Substitutions in an antibody Fv against a Methanofollis cofactor biosynthesis protein

The target, a dinitrogenase iron-molybdenum cofactor biosynthesis protein from Methanofollis (possibly one domain of it): MKIAVATDGEGGLDAIVATDFGRGETFTLVEVEGEAIAAVRVVANEGRRMAQGAGIAAADQVLEEGVDAVAGGHFGPHGEEIFREEGIDLVYIPKVTAREAVERYLAHLKGA

The starting Fv: VH: DVQLQESGPGLVKPSQSLSLTCSVTGYSIKKYRSSNWIRQFPGNKLEWMGYISFNGATKYNPSLKNRVSITRDTSKNQFFLKLNSVTAEDTARYYCTRGRRYLDYWGQGTLVTVSA VL: DIVMTQSQKFMSTSVGDRVSITCKASQNIAIFLAWYQQKPGQSPKLLIYSANKRATGVPDRFTGSGSGTDFTLTINNMKSEDLADYFCQQGFTTSLTFGAGTKLELK

The site ran from target Met50, Gln52 and Gly53, in a loop, across helices carrying Ile56, Leu63, His78 and the acidic Asp60, Glu64, Glu85 and Glu86. Heavy-chain loops faced the acidic part, while light-chain loops covered the Met50 loop and Ile56. Nothing here was measured: all structures and binding effects were computational predictions. Numbering is sequential along each chain, and "the reference" means the best design at the time.

Step 1. Heavy-chain Y32S, in CDR-H1, left predicted affinity about the same. Tyr32 had no steady target contact, and the small serine only grazed target Glu64, so little was lost or gained. The starting design remained the reference.

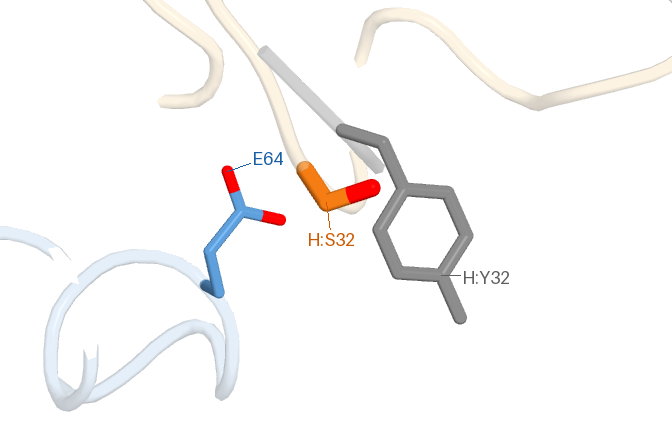
Heavy-chain Y32S near target Glu64, with the old side chain gray, the new one orange and target residues blue, as in all close-ups. Dashes in these pictures mark polar contacts in a single prediction; the text goes by what most predictions agree on, which may be fewer bonds.

Step 2. Combining heavy-chain A57R with light-chain N28K made no real difference to predicted binding. In CDR-H2, Arg57 hydrogen-bonded to the target's Glu85 backbone and lay against Glu86, residues the alanine had only brushed. In CDR-L1, Lys28 lost the asparagine's hydrogen bond to target Gln52. Gain and loss may have cancelled, and neither substitution was kept.

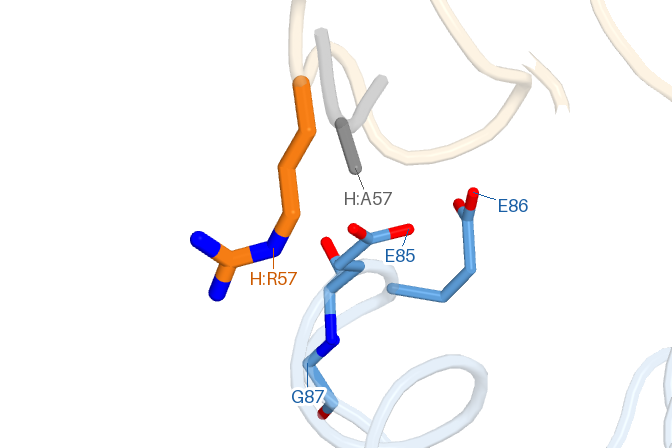
Heavy-chain A57R beside target Glu85, Glu86 and Gly87.

Step 3. Heavy-chain R33Q was expected to enhance affinity and became the reference. Arg33 had formed a salt bridge with target Glu64, whereas Gln33 made no steady contact. However, neighboring heavy-chain Tyr32 now packed against target Leu63 and Glu64. Exposed salt bridges often contribute little, and removing the long arginine may have let CDR-H1 settle closer.

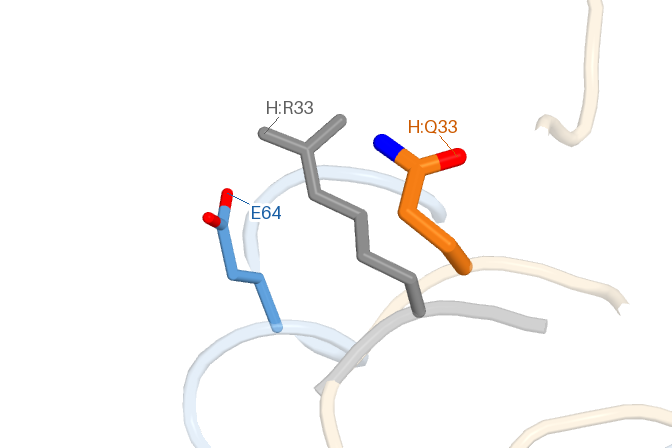
Heavy-chain R33Q near target Glu64.

Step 4. Light-chain F32I gave a far poorer predicted binder and was dropped. Phe32, in CDR-L1, had rested on target Gly53 and Ile56, but the variant could not be placed reliably on the target. Glycine leaves room for a flat ring to approach the backbone, a fit that branched isoleucine probably could not copy.

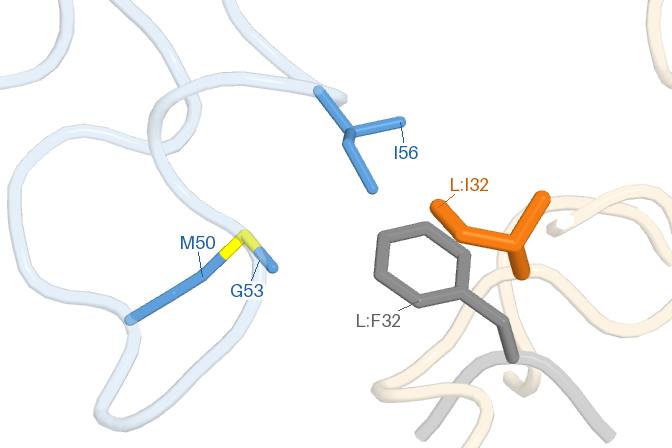
Light-chain F32I with target Met50, Gly53 and Ile56.

Step 5. Together, heavy-chain S53T and light-chain A30N were expected to reduce affinity sharply. Ser53, in CDR-H2, had hydrogen-bonded to target Glu86, and Ala30, in CDR-L1, had sat against target Gln52. Both replacements added bulk at close contacts, but with no dependable model of the complex, neither could be singled out. The reference stood.

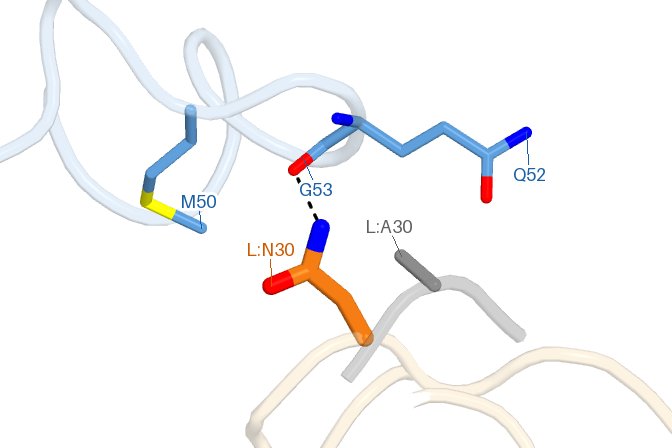
Light-chain A30N with target Met50, Gln52 and Gly53.

Step 6. Predicted binding also fell steeply with heavy-chain S53V plus light-chain F32V, and both were discarded. No convincing binding mode emerged. Valine lacked the hydroxyl that Ser53 had offered target Glu86, and was much smaller than the ring that had covered target Gly53 and Ile56. Either loss could have been responsible.

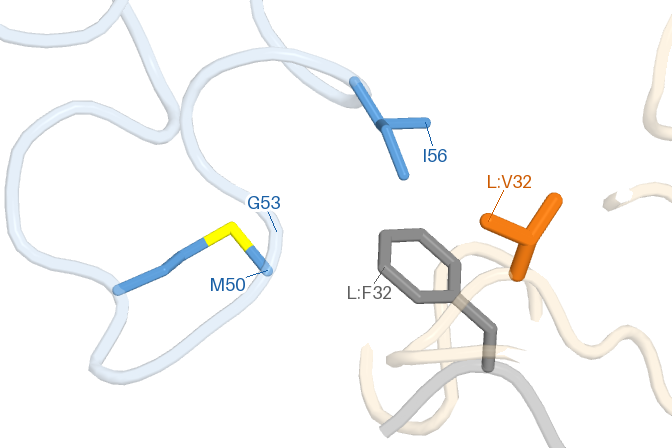
Light-chain F32V with target Met50, Gly53 and Ile56.

Step 7. Heavy-chain R101P with light-chain F92N made a much poorer predicted binder, so neither went forward. Arg101, in CDR-H3, had packed on target Ile56 and Asp60 and formed a salt bridge with the latter. Phe92, in CDR-L3, had covered target Ile56 and His78. The variant's placement was uncertain, but proline could have distorted its loop, and asparagine removed a broad nonpolar surface.

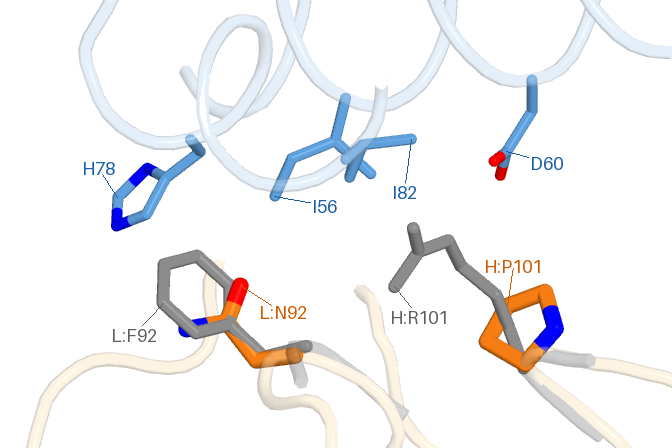
Heavy-chain R101P and light-chain F92N, laid onto the earlier design's pose, with target Ile56, Asp60, His78 and Ile82.

Step 8. Heavy-chain Y32S, now paired with light-chain S95R, produced a better predicted binder, and both were carried forward. Tyr32 had lain against target Leu63 and Glu64; Ser32 stayed against Glu64 and hydrogen-bonded to its backbone. Heavy-chain Phe54 reached target Gly66, while heavy-chain Arg100 gained packing on Leu63 and a salt bridge with Glu64. Both CDR-H3 arginines lost their bridges to target Asp60. Light-chain position 95 made no steady contact either way, though arginine's charge may have suited the acidic target. Since Y32S alone had been neutral in step 1, the gain might have depended on Gln33, Arg95 or both.

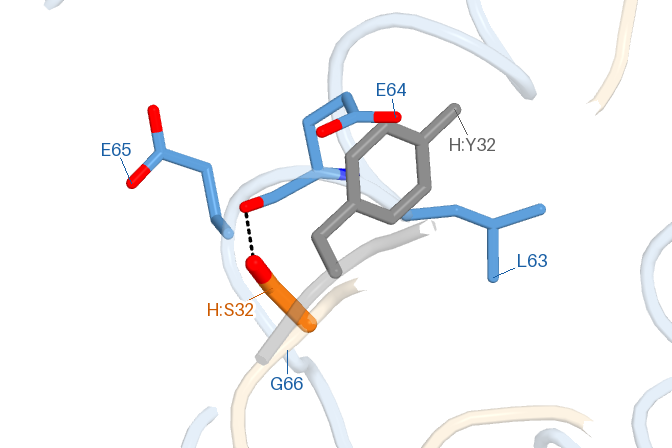
Heavy-chain Y32S, with the old binder laid onto the new pose, beside target Leu63, Glu64, Glu65 and Gly66.

Step 9. A large drop in expected affinity followed heavy-chain F54I plus light-chain F32L, leaving the reference unchanged. Phe54 had contacted target Gly66, and Phe32 had spanned target Met50, Gly53, Ile56 and Ala57. The variant had no reliable bound arrangement. Both replacements were still hydrophobic, which suggested that ring shape mattered at one or both positions.

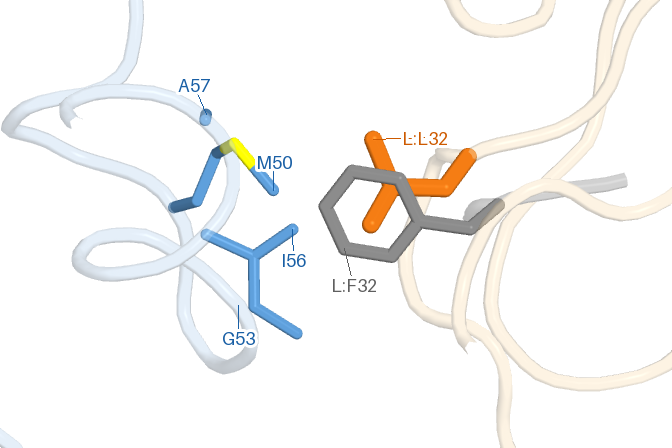
Light-chain F32L with target Met50, Gly53, Ile56 and Ala57.

Step 10. Heavy-chain N55K was expected to enhance affinity and joined the reference. Asn55, in CDR-H2, had hydrogen-bonded to the target's Glu86 backbone. The longer lysine instead formed a salt bridge with target Asp68 and packed on Ile88, apparently making use of both its charged tip and its nonpolar stem. Heavy-chain Ser53 switched its hydrogen bond to the Glu86 backbone, and heavy-chain Ser34 gained one to that glutamate's side chain.

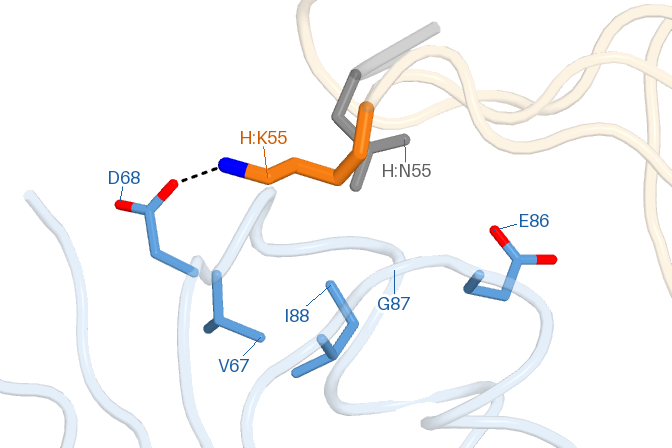
Heavy-chain N55K with target Val67, Asp68, Glu86, Gly87 and Ile88.

Step 11. With heavy-chain R101L, predicted affinity was essentially unchanged. Leucine packed on target Ile56 and Asp60 as arginine had, and heavy-chain Arg100 added a hydrogen bond to the Asp60 backbone. By this point, position 101 seemed to supply packing more than charge. The reference kept arginine.

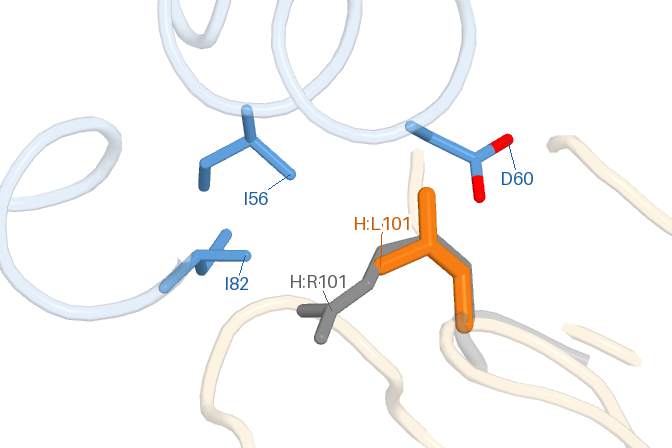
Heavy-chain R101L with target Ile56, Asp60 and Ile82.

Step 12. Heavy-chain A57F was neither a better nor a poorer predicted binder, and was not adopted. The ring preserved alanine's contact with target Glu86 and extended to Gly87. This position apparently had room for bulk but offered little reward for filling it.

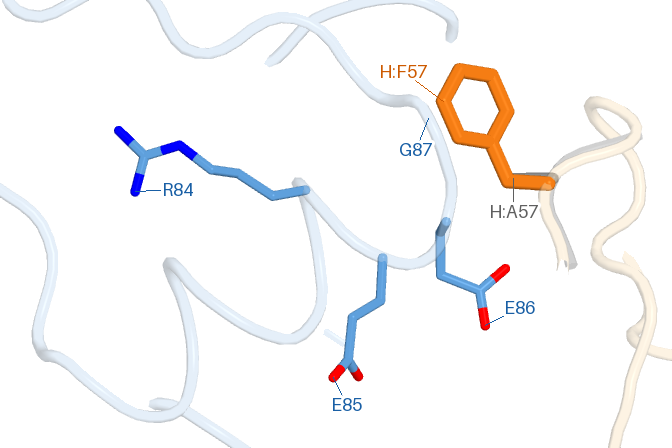
Heavy-chain A57F with target Arg84, Glu85, Glu86 and Gly87.

Step 13. Light-chain F32H was expected to reduce affinity greatly and was set aside. Histidine held on to target Ile56 but lost Met50, Gly53 and Ala57, and a new contact between light-chain Thr94 and target Glu85 did not compensate. A smaller, more polar ring seemed insufficient. Taken with step 4, this suggested that the patch needed a side chain both flat and nonpolar.

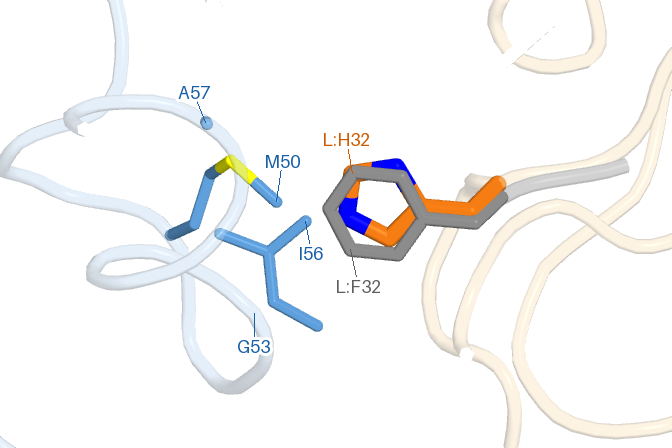
Light-chain F32H with target Met50, Gly53, Ile56 and Ala57.

Step 14. Heavy-chain R100K yielded a far poorer predicted binder, so arginine stayed. Arg100, in CDR-H3, had packed on target Leu63 and formed salt bridges with Glu64 and Glu86; lysine engaged only Glu86. Heavy-chain Ser32 and Gln33 also lost contacts with Glu64, although heavy-chain Arg101 regained its Asp60 bridge and heavy-chain Tyr51 hydrogen-bonded to Glu86. With charge conserved, the likely difference was arginine's longer reach and broad guanidinium group.

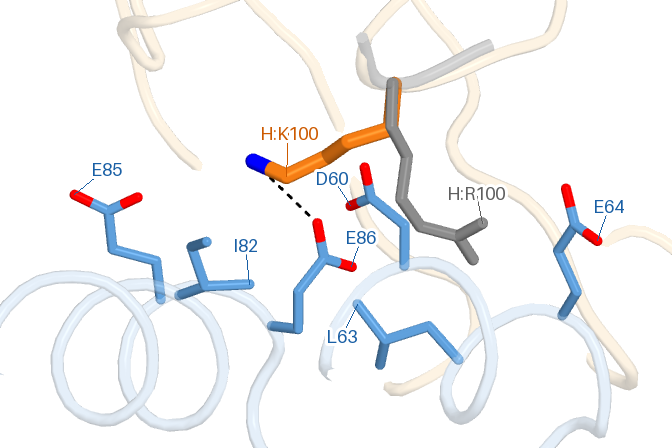
Heavy-chain R100K among target Asp60, Leu63, Glu64, Ile82, Glu85 and Glu86.

Step 15. The heavy-chain pair S34A and F54Y was expected to enhance affinity and became the reference. Tyr54 retained phenylalanine's packing on target Leu63, Gly66 and Ile88, and added both packing on Val67 and a hydrogen bond to its backbone. Ala34, in CDR-H1, gave up serine's hydrogen bond to target Glu86, against which heavy-chain Arg100 now packed. The tyrosine hydroxyl was a plausible source of the gain, but neither substitution was tried alone.

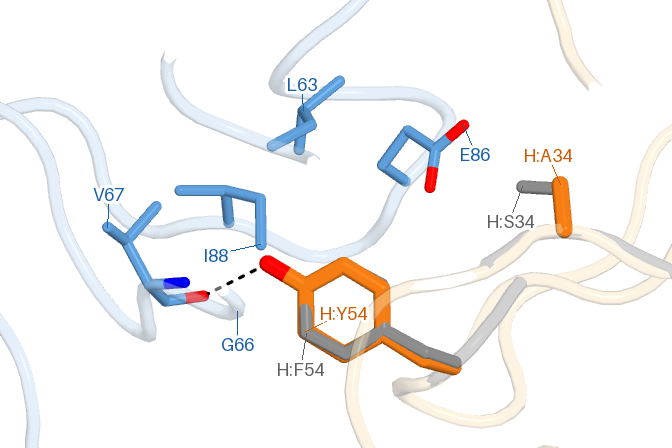
Heavy-chain F54Y and S34A with target Leu63, Gly66, Val67, Glu86 and Ile88.

Step 16. Expected affinity dropped heavily with heavy-chain S53R, which was not kept. Arginine formed a salt bridge with target Glu86 but lost serine's hydrogen bond to its backbone. Both CDR-H3 arginines bridged to target Asp60, yet heavy-chain Arg100 lost its packing on Leu63 and Glu86, and heavy-chain Ser32 came off Glu64. The large side chain probably disturbed a close fit that extra charge pairs could not replace.

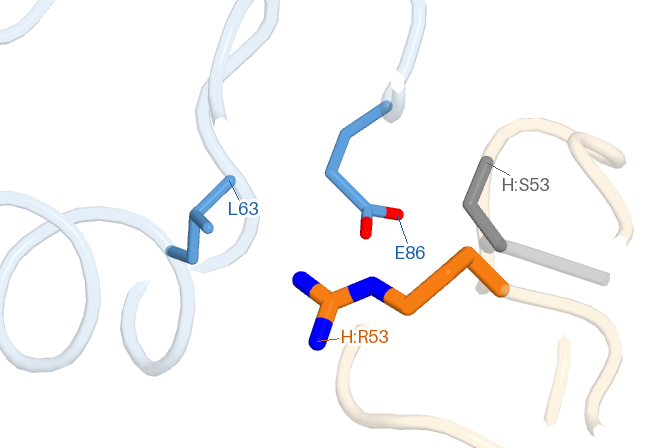
Heavy-chain S53R with target Leu63 and Glu86.

Step 17. On its own, light-chain A30N was a much poorer predicted binder, and the reference retained alanine. Asn30 still touched target Gln52, but nearby light-chain Phe32 lost Met50 and Ala57. Heavy-chain gains, Lys55 against target Gly87 and Arg101 bridging to Asp60, did not offset this. The larger, polar residue may have unseated CDR-L1, and could by itself have accounted for step 5.

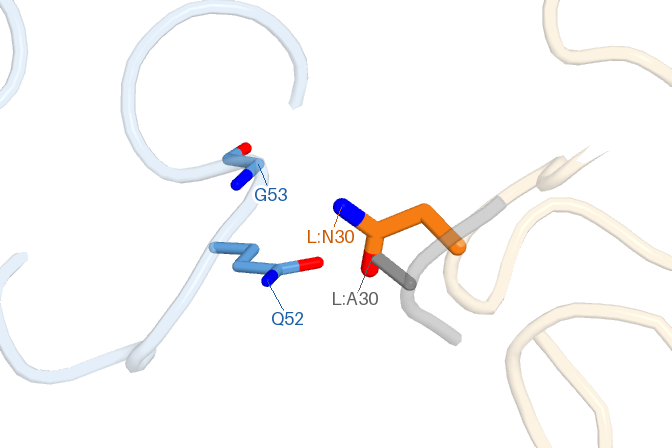
Light-chain A30N beside target Gln52 and Gly53.

Step 18. Heavy-chain A57S with heavy-chain K59I left predicted binding about level, and neither was retained. Ser57 kept alanine's contact with target Glu86 and added a hydrogen bond to the Glu85 backbone. Ile59, also in CDR-H2, still packed on Glu85 but lost lysine's salt bridge. Either the effects balanced or both were minor.

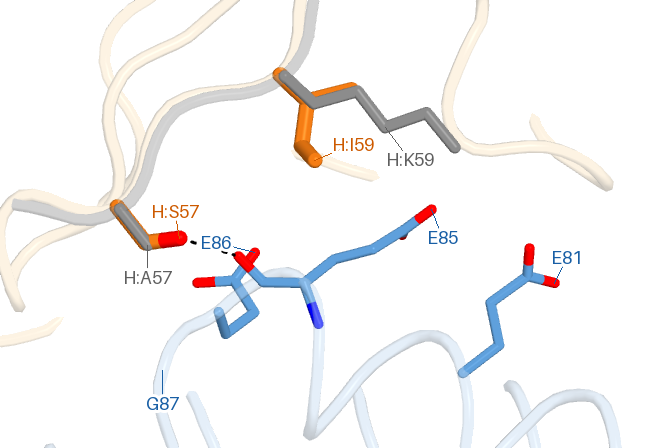
Heavy-chain A57S and K59I with target Glu81, Glu85, Glu86 and Gly87.

The best design overall came from step 15. It carried heavy-chain Y32S, R33Q, S34A, F54Y and N55K, plus light-chain S95R, and was a far better predicted binder than the start, with a confidently modelled interface.

Its sequence: VH: DVQLQESGPGLVKPSQSLSLTCSVTGYSIKKSQASNWIRQFPGNKLEWMGYISYKGATKYNPSLKNRVSITRDTSKNQFFLKLNSVTAEDTARYYCTRGRRYLDYWGQGTLVTVSA VL: DIVMTQSQKFMSTSVGDRVSITCKASQNIAIFLAWYQQKPGQSPKLLIYSANKRATGVPDRFTGSGSGTDFTLTINNMKSEDLADYFCQQGFTTRLTFGAGTKLELK

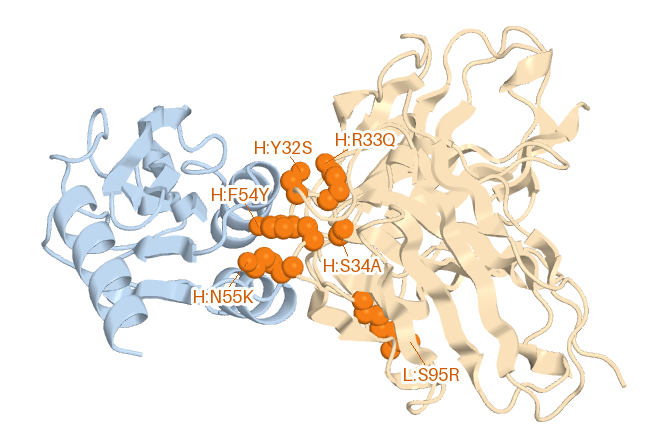
The whole final complex, with the target pale blue, the binder pale orange and side chains that differ from the start as orange spheres.

At the target's Met50, Gly53, Ile56 and Ala57 patch, the predictions favored a flat, nonpolar phenylalanine at light-chain 32, with a small alanine at light-chain 30 against Gln52. Light-chain Phe92 covered Ile56 and His78, though it was never changed alone.

On the acidic side, they favored arginine at heavy-chain 100 against target Leu63 and Glu86, a small serine at heavy-chain 53 by the Glu86 backbone, and lysine at heavy-chain 55 reaching Asp68 and Ile88. Glutamine was preferred to arginine at heavy-chain 33. Heavy-chain Tyr54, bonded to the target's Val67 backbone, and heavy-chain Ser32, against Glu64, each arrived in a favorable pair. Heavy-chain 57 tolerated varied side chains, and heavy-chain 101 accepted leucine.

The predictions argued against replacing light-chain Phe32, enlarging light-chain 30 or heavy-chain 53, and treating lysine as equivalent to heavy-chain Arg100. Salt bridges alone were a poor guide, since those to target Asp60 vanished in a better predicted binder and returned in poorer ones. Positive charge appeared most useful where the side chain also packed well and left its neighbors seated.